# Mutating a nanobody against ferrous iron transport protein A

The target is ferrous iron transport protein A: MMISLADLEEGEKARIVSIRGGFGFVRNLRARGIREEKIVEIVAKHPLRGPVVISIDGREMSIGRGMAEKIFVERI

The starting nanobody, numbered sequentially along its chain, is: EVQLVESGGGLVQPGRSLTLSCAASGFTVSTYSVGWYRQAPGKQRELVAAIHGVVIYYADSVKGRFTISRDNAKNSIYLQMNSLRPEDTALYYCAAIKPGSRPIYWGQGTQVTVSS

Predicted starting complex, target first:
């Protein structure tokens, strides 16, 4: 079942299935290591539509809630 | 007991700078995800900046003007606010989140007023 990355709870892991957006947006995310088939974990979600801290390949990064809403995943 | 105490607010003229401080107790600030929020009169509270480990995030409205930092020796988080504008006027709050946990801890806030 595919859901938005923004809908995961802290501590959940999921596999990235697709990224919705224009070519430049998707390329930018992939360059940062956010790409299909990667396993992502939610480390922290800041309230009031704040950023989401995620971990991919043991590396933590922060993405805006709007970016997270365009990344689609399946829970593991 | 987790506590966050903000300080450093005040009245300043447009174009000037202020540094806000958030003193943490009851936890080690470097192990939490910490952020600054603000609430202007009649508006919803909004994110300004966040820091988690070495990862930093800024709201678009403050990029290039504000800098968040952490001093682990003082167990404190700072917000350097440069080129202040009247629209930066708000009550500023520090917030902390333990990774993998739901509870969000808030400070009581410090007022920043930018006016001629």
């Amino acid at each position: 079942m595919m859901i938005s990355l923004a809908d995961l709870e802290e501590g959940e892991k999921a596999r990235i299935v697709s990224i919705r957006g224009g070519f430049g947006f998707v390329r930018n995310l992939r360059a940062r290591g956010i790409r299909e088939e990667k396993i992502v974990e939610i480390v922290a979600k800041h309230p009031l539509r704040g950023p989401v801290v995620i971990s991919i390949d043991g590396r933590e990064m922060s993405i805006g809630r709007g970016m997270a809403e365009k990344i689609f995943v399946e829970r593991i | 007991e987790v506590q966050l105490v903000e300080s450093g607010g005040g009245l300043v003229q447009p174009g000037r700078s202020l540094t806000l401080s958030c003193a943490a107790s009851g936890f080690t600030v470097s192990t939490y995800s910490v952020g600054w929020y603000r609430q202007a009169p009649g508006k919803q509270r909004e994110l300004v900046a966040a820091i988690h480990g070495v990862v930093i995030y800024y709201a678009d409205s403050v990029k290039g003007r504000f800098t968040i930092s952490r001093d682990n020796a003082k167990n404190s988080i700072y917000l350097q606010m440069n080129s202040l504008r009247p629209e930066d006027t708000a009550l500023y709050y520090c917030a902390a989140i333990k990774p993998g946990s739901r509870p969000i801890y808030w400070g009581q806030g410090t007022q920043v007023t930018v006016s001629s």

All the structures and binding effects we discuss are computed predictions, and none has been measured.

## Valine 55 to methionine

We begin in the binder's CDR2 with valine 55 to methionine, and predicted binding stays about the same. Neither design has a reliable placement on the target, so we cannot say what the longer side chain touches. The starting design remains our baseline.

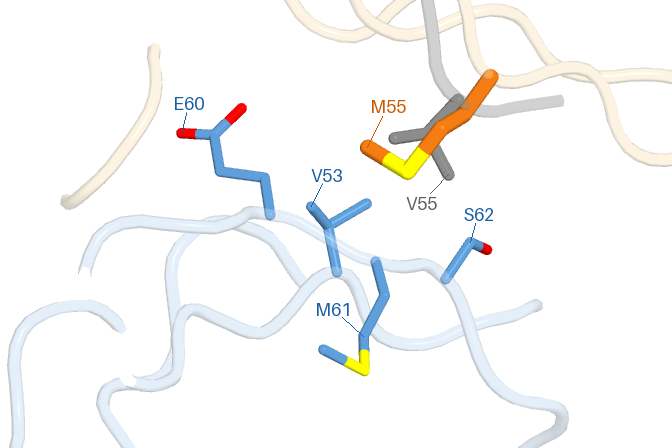
Valine 55 to methionine, with the old side chain gray, the new one orange, and target Val53, Glu60, Met61 and Ser62 blue. In every panel, a dashed line is a polar contact in that particular model; the description keeps to bonds found in a majority of the models.

## Glycine 35 to asparagine

In CDR1, glycine 35 to asparagine is predicted to bind worse. A polar side chain appears where there was none, but with the pose still uncertain, contacts cannot explain the loss.

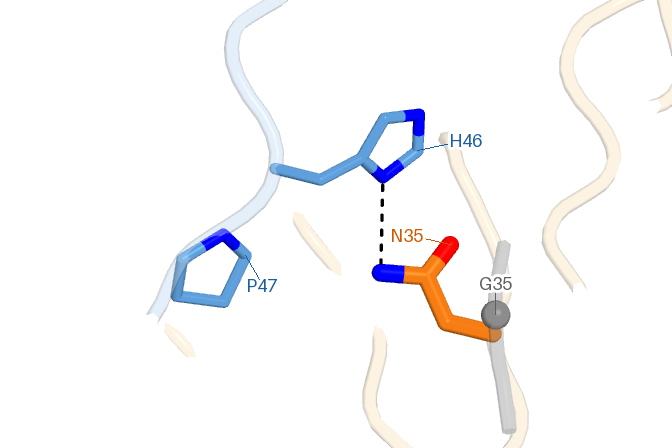
Glycine 35 to asparagine, with target His46 and Pro47.

## Glycine 35 to proline

Changing glycine 35 to proline also makes predicted binding worse. There is again no dependable pose, though both substitutions suggest that glycine's small size or backbone freedom matters here.

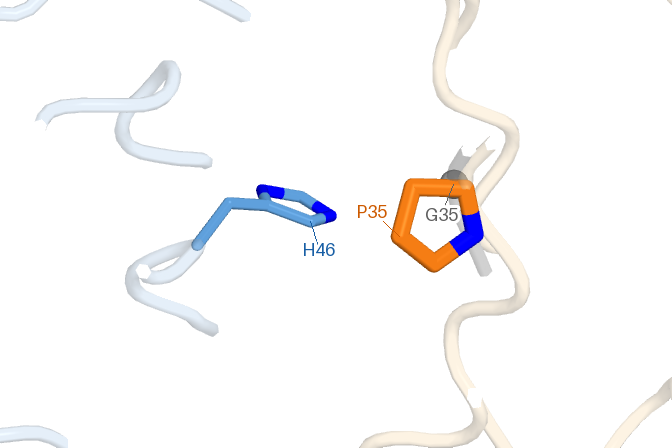
Glycine 35 to proline, with target His46.

## Valine 34 to methionine, isoleucine 104 to valine

Now we pair valine 34 to methionine with isoleucine 104 to valine, and the variant is predicted to bind better. A credible pose emerges: Met34 in CDR1 grazes target His46, while Val104 in CDR3 rests against target Pro47, a natural nonpolar pairing. We cannot divide the credit, and both mutations enter the baseline.

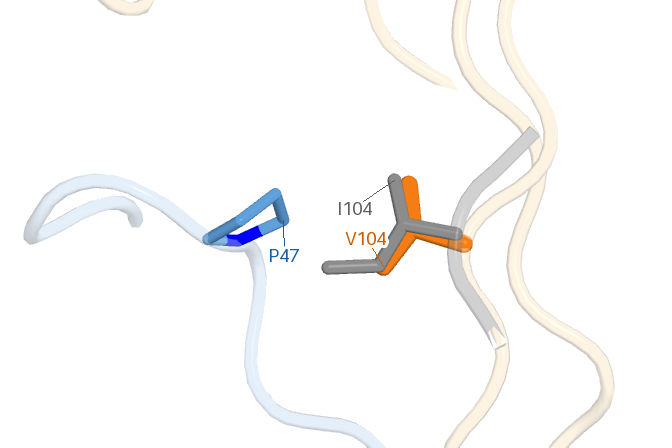
Isoleucine 104 to valine, with target Pro47.

## Serine 33 to phenylalanine

With serine 33 to phenylalanine, predicted binding is far worse. This CDR1 serine hydrogen-bonds to target His46 in the baseline, whereas the variant has no reliable pose. The bulky ring may simply lack room.

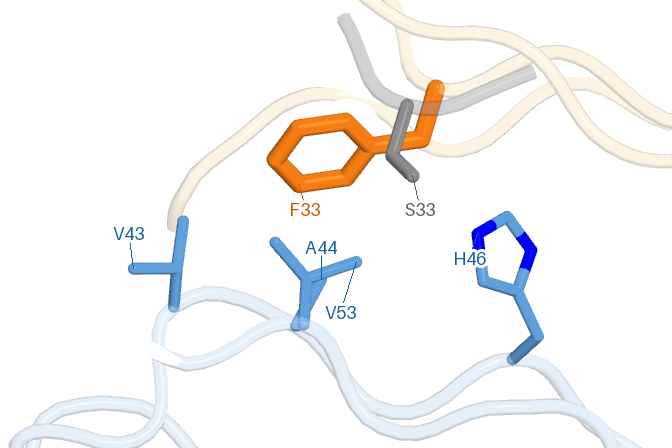
Serine 33 to phenylalanine, with target Val43, Ala44, His46 and Val53.

## Methionine 34 to valine, isoleucine 97 to glycine

The variant combining methionine 34 to valine and isoleucine 97 to glycine is predicted to bind far worse. Both baseline residues meet target His46, Met34 lightly and Ile97 of CDR3 more fully. Stripping away that cover could explain why the pose becomes uncertain, although neither mutation is isolated.

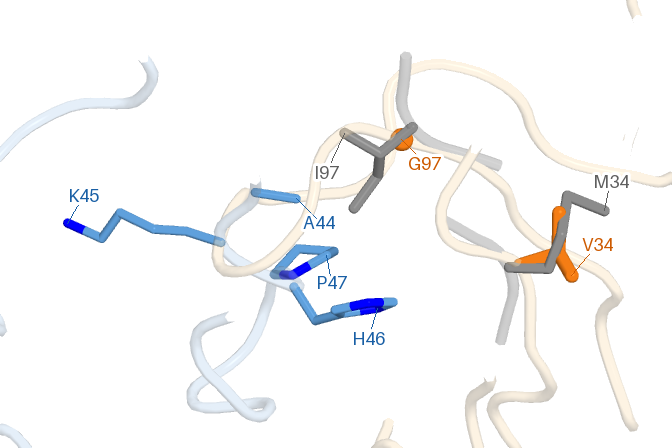
Methionine 34 to valine and isoleucine 97 to glycine, overlaid on the baseline pose, with target Ala44, Lys45, His46 and Pro47.

## Serine 33 to asparagine

Serine 33 to asparagine is expected to bind worse. Serine hydrogen-bonds to target His46, and asparagine could in principle do likewise, yet no clear pose results. Together with phenylalanine, this suggests that the position needs something small.

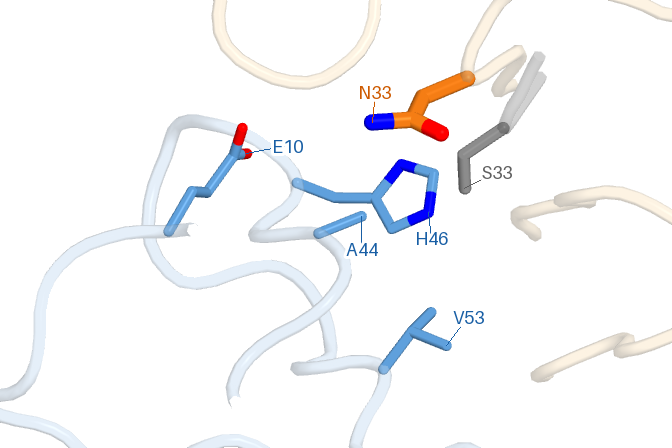
Serine 33 to asparagine, with target Glu10, Ala44, His46 and Val53.

## Tyrosine 57 to phenylalanine

In CDR2, tyrosine 57 to phenylalanine gives better predicted binding. Both rings lie against target Pro51 and Gly64, so the contacts alone do not explain the gain. Perhaps this largely nonpolar patch offers the hydroxyl too little in return for shedding water. Phe57 joins the baseline.

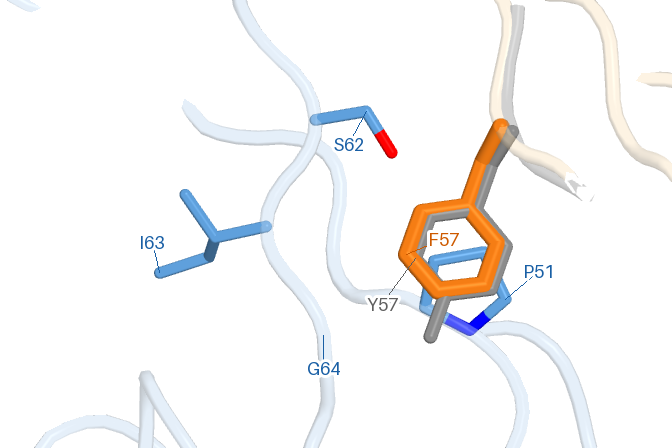
Tyrosine 57 to phenylalanine, with target Pro51, Ser62, Ile63 and Gly64.

## Methionine 34 to serine, valine 104 to phenylalanine

Methionine 34 to serine, together with valine 104 to phenylalanine, is predicted to bind worse. Position 34 still brushes target His46, and position 104 still meets target Pro47.

Elsewhere, CDR2 gains packing, but binder Gly100 loses its backbone hydrogen bond to target Val43, and binder Arg102 its salt bridge to target Glu9. The pair may shift how the loops sit.

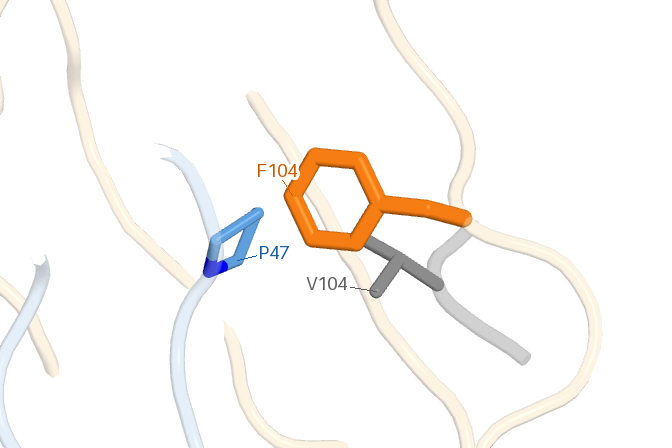
Valine 104 to phenylalanine, with target Pro47.

## Glycine 35 to threonine, arginine 102 to lysine

When we combine glycine 35 to threonine with arginine 102 to lysine, modelled binding is worse. Thr35 hydrogen-bonds to target His46, which glycine only skims, but Lys102 in CDR3 fails to keep arginine's salt bridge to target Glu9.

Despite extra CDR2 packing, binder Ser33 and His52 also lose their hydrogen bonds to target His46 and Glu60, respectively. The gains apparently do not repay the losses.

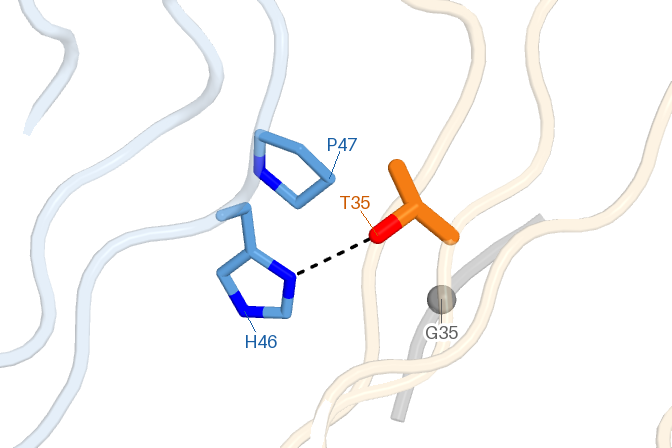
Glycine 35 to threonine, with target His46 and Pro47.

## Histidine 52 to tryptophan, serine 101 to arginine

Histidine 52 to tryptophan plus serine 101 to arginine is predicted to bind far worse. In the baseline, His52 of CDR2 leans on target Val53 and hydrogen-bonds to target Glu60, while Ser101 of CDR3 just reaches target Glu10. The variant cannot be placed reliably, and either larger residue could be crowding the interface.

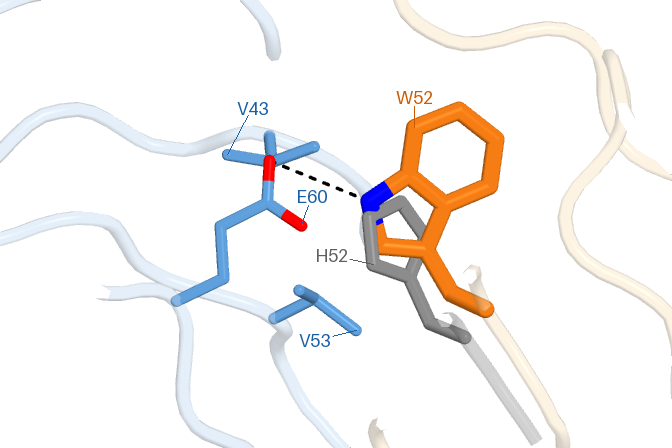
Histidine 52 to tryptophan, with target Val43, Val53 and Glu60.

## Histidine 52 to aspartate

For histidine 52 to aspartate, the prediction is far worse binding. No trustworthy pose remains. We can infer two problems: the ring that covers target Val53 is gone, and a negative charge would sit near target Glu60.

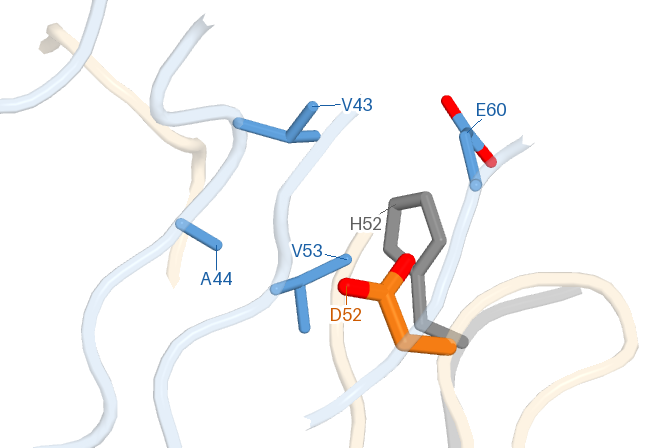
Histidine 52 to aspartate, overlaid on the baseline pose, with target Val43, Ala44, Val53 and Glu60.

## Phenylalanine 57 to tryptophan, proline 99 to tyrosine

Pairing phenylalanine 57 to tryptophan with proline 99 to tyrosine leaves predicted binding far worse. Baseline Phe57 covers target Pro51 and Gly64, and Pro99 in CDR3 sits against target Val43. The variant's pose is uncertain, perhaps through added bulk or the loss of proline's rigidity.

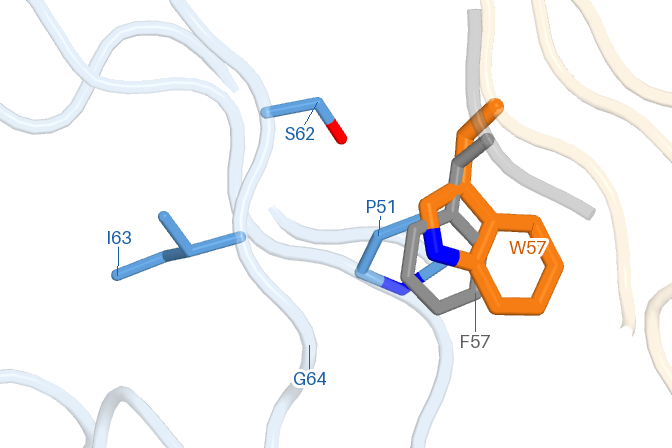
Phenylalanine 57 to tryptophan, with target Pro51, Ser62, Ile63 and Gly64.

## Phenylalanine 57 to glutamine

Phenylalanine 57 to glutamine is predicted to bind worse. Glutamine keeps contact with target Pro51 and adds a hydrogen bond to target Ser62, but leaves target Gly64 uncovered. This patch seems to value a broad nonpolar face over a polar partner.

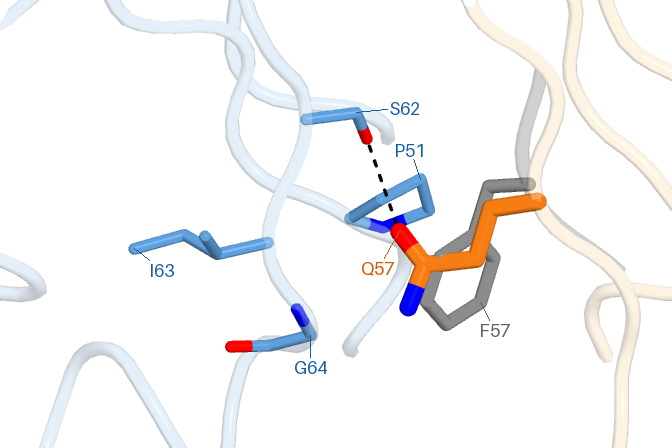
Phenylalanine 57 to glutamine, with target Pro51, Ser62, Ile63 and Gly64.

## Serine 101 to asparagine

Back in CDR3, serine 101 to asparagine makes computed binding worse. A glancing contact with target Glu10 becomes a backbone hydrogen bond, and binder Ala50 gains packing against target Pro51. However, binder Arg102 loses its salt bridge to target Glu9, which may outweigh both.

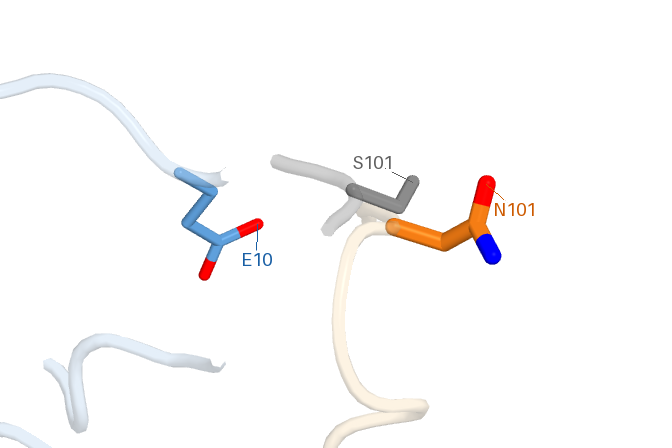
Serine 101 to asparagine, with target Glu10.

## Valine 54 to serine, isoleucine 97 to glutamine

With valine 54 to serine and isoleucine 97 to glutamine, the nanobody is predicted to bind far worse. Val54 in CDR2 has no consistent target contact, whereas Ile97 presses against target His46. Losing nonpolar packing at 97 is the likelier cause, but two mutations and an unreliable pose leave that open.

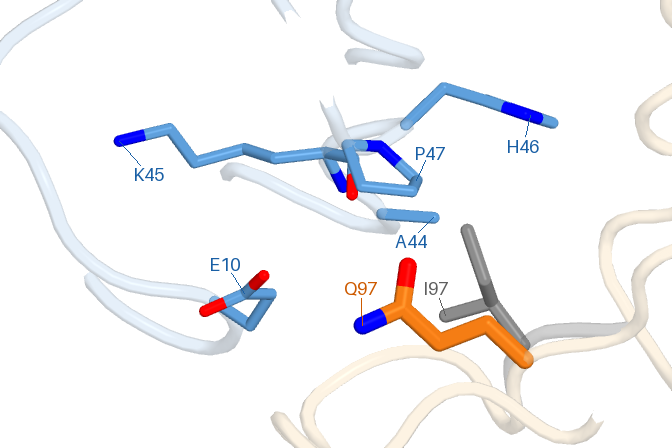
Isoleucine 97 to glutamine, overlaid on the baseline pose, with target Glu10, Ala44, Lys45, His46 and Pro47.

## Histidine 52 to arginine, valine 55 to asparagine

Histidine 52 to arginine with valine 55 to asparagine yields worse predicted binding. Arg52 stays against target Val53 and replaces the hydrogen bond to target Glu60 with a salt bridge. Asn55 hydrogen-bonds to that glutamate's backbone and keeps valine's contact with target Met61, but loses target Ser62. These contacts look attractive and do not readily explain the result, though burying polar groups may carry a cost.

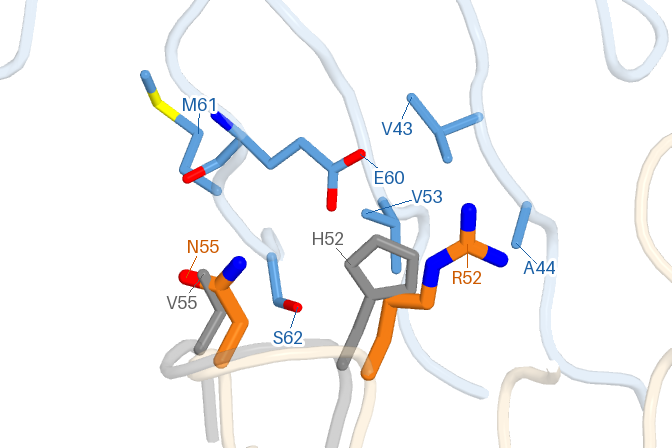
Histidine 52 to arginine and valine 55 to asparagine, with target Val53, Glu60, Met61 and Ser62.

## Phenylalanine 57 to tryptophan

On its own, phenylalanine 57 to tryptophan leaves predicted binding essentially unchanged. The larger ring keeps target Pro51 but loses target Gly64, while binder Arg102 gains contact with target Glu10. Phe57 stays in the baseline. Since tryptophan is tolerated, the earlier pair's large loss probably involves proline 99 to tyrosine.

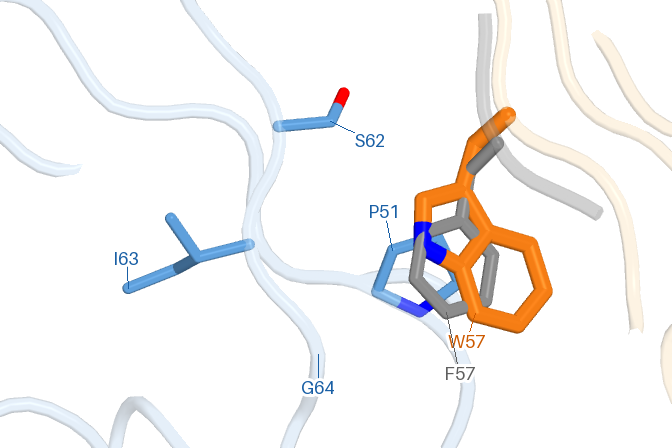
Phenylalanine 57 to tryptophan, with target Pro51, Ser62, Ile63 and Gly64.

## Isoleucine 97 to phenylalanine

Isoleucine 97 to phenylalanine is predicted to bind far better. Where isoleucine meets only target His46, the ring spreads across target Ala44, Lys45, His46 and Pro47. Binder Ala50, His52 and Val55 also gain packing against target Pro51, Val43 and Glu60, respectively.

Hydrogen bonds disappear from binder Ser33 to target His46, from binder His52 to target Glu60, and from binder Gly100 to target Val43. The broader fit apparently more than compensates, and Phe97 enters the baseline.

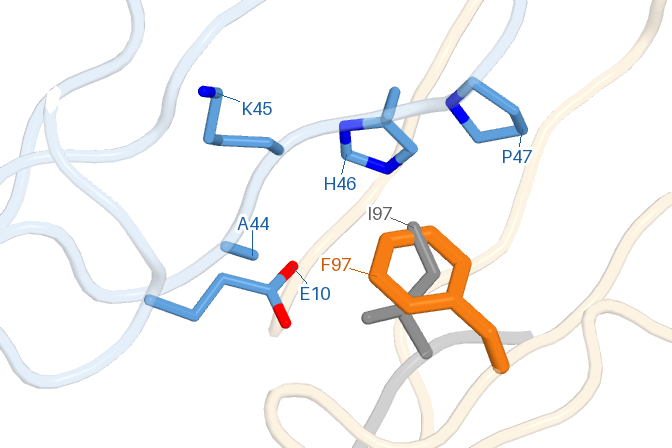
Isoleucine 97 to phenylalanine, with target Glu10, Ala44, Lys45, His46 and Pro47.

## Met34, Phe57, Phe97 and Val104 together

The best design overall carries valine 34 to methionine, tyrosine 57 to phenylalanine, isoleucine 97 to phenylalanine and isoleucine 104 to valine. It is predicted to bind far better than the start, with a confidently modelled interface.

Its sequence is: EVQLVESGGGLVQPGRSLTLSCAASGFTVSTYSMGWYRQAPGKQRELVAAIHGVVIFYADSVKGRFTISRDNAKNSIYLQMNSLRPEDTALYYCAAFKPGSRPVYWGQGTQVTVSS

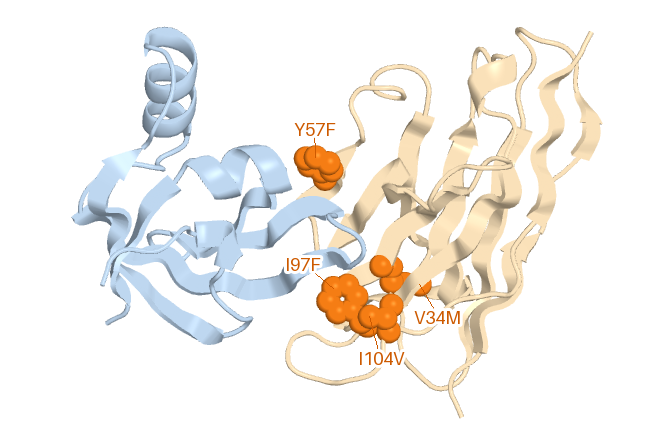
The final complex, with the target pale blue, the binder pale orange and the side chains that differ from the start as orange spheres.

So what does this target want? The predictions favor aromatic rings at two binder positions: phenylalanine at 97, across target Ala44 to Pro47, and phenylalanine or tryptophan at 57, against target Pro51.

Around them, binder His52 covers target Val43 and Val53, Val55 lies along target Glu60 to Ser62, and Met34 makes a backbone hydrogen bond with target His46. Binder Val104 and framework Tyr37, Arg45, Leu47 and Trp106 pack along the target stretch from Pro47 to Pro51.

The predictions also favor keeping binder Ser33 and Gly35 small, and probably retaining Pro99. They argue against an acid at 52, glutamine at 57 and, less certainly, glycine or glutamine at 97. Above all, they favor broad, well-fitted packing over added hydrogen bonds that come at the expense of existing contacts.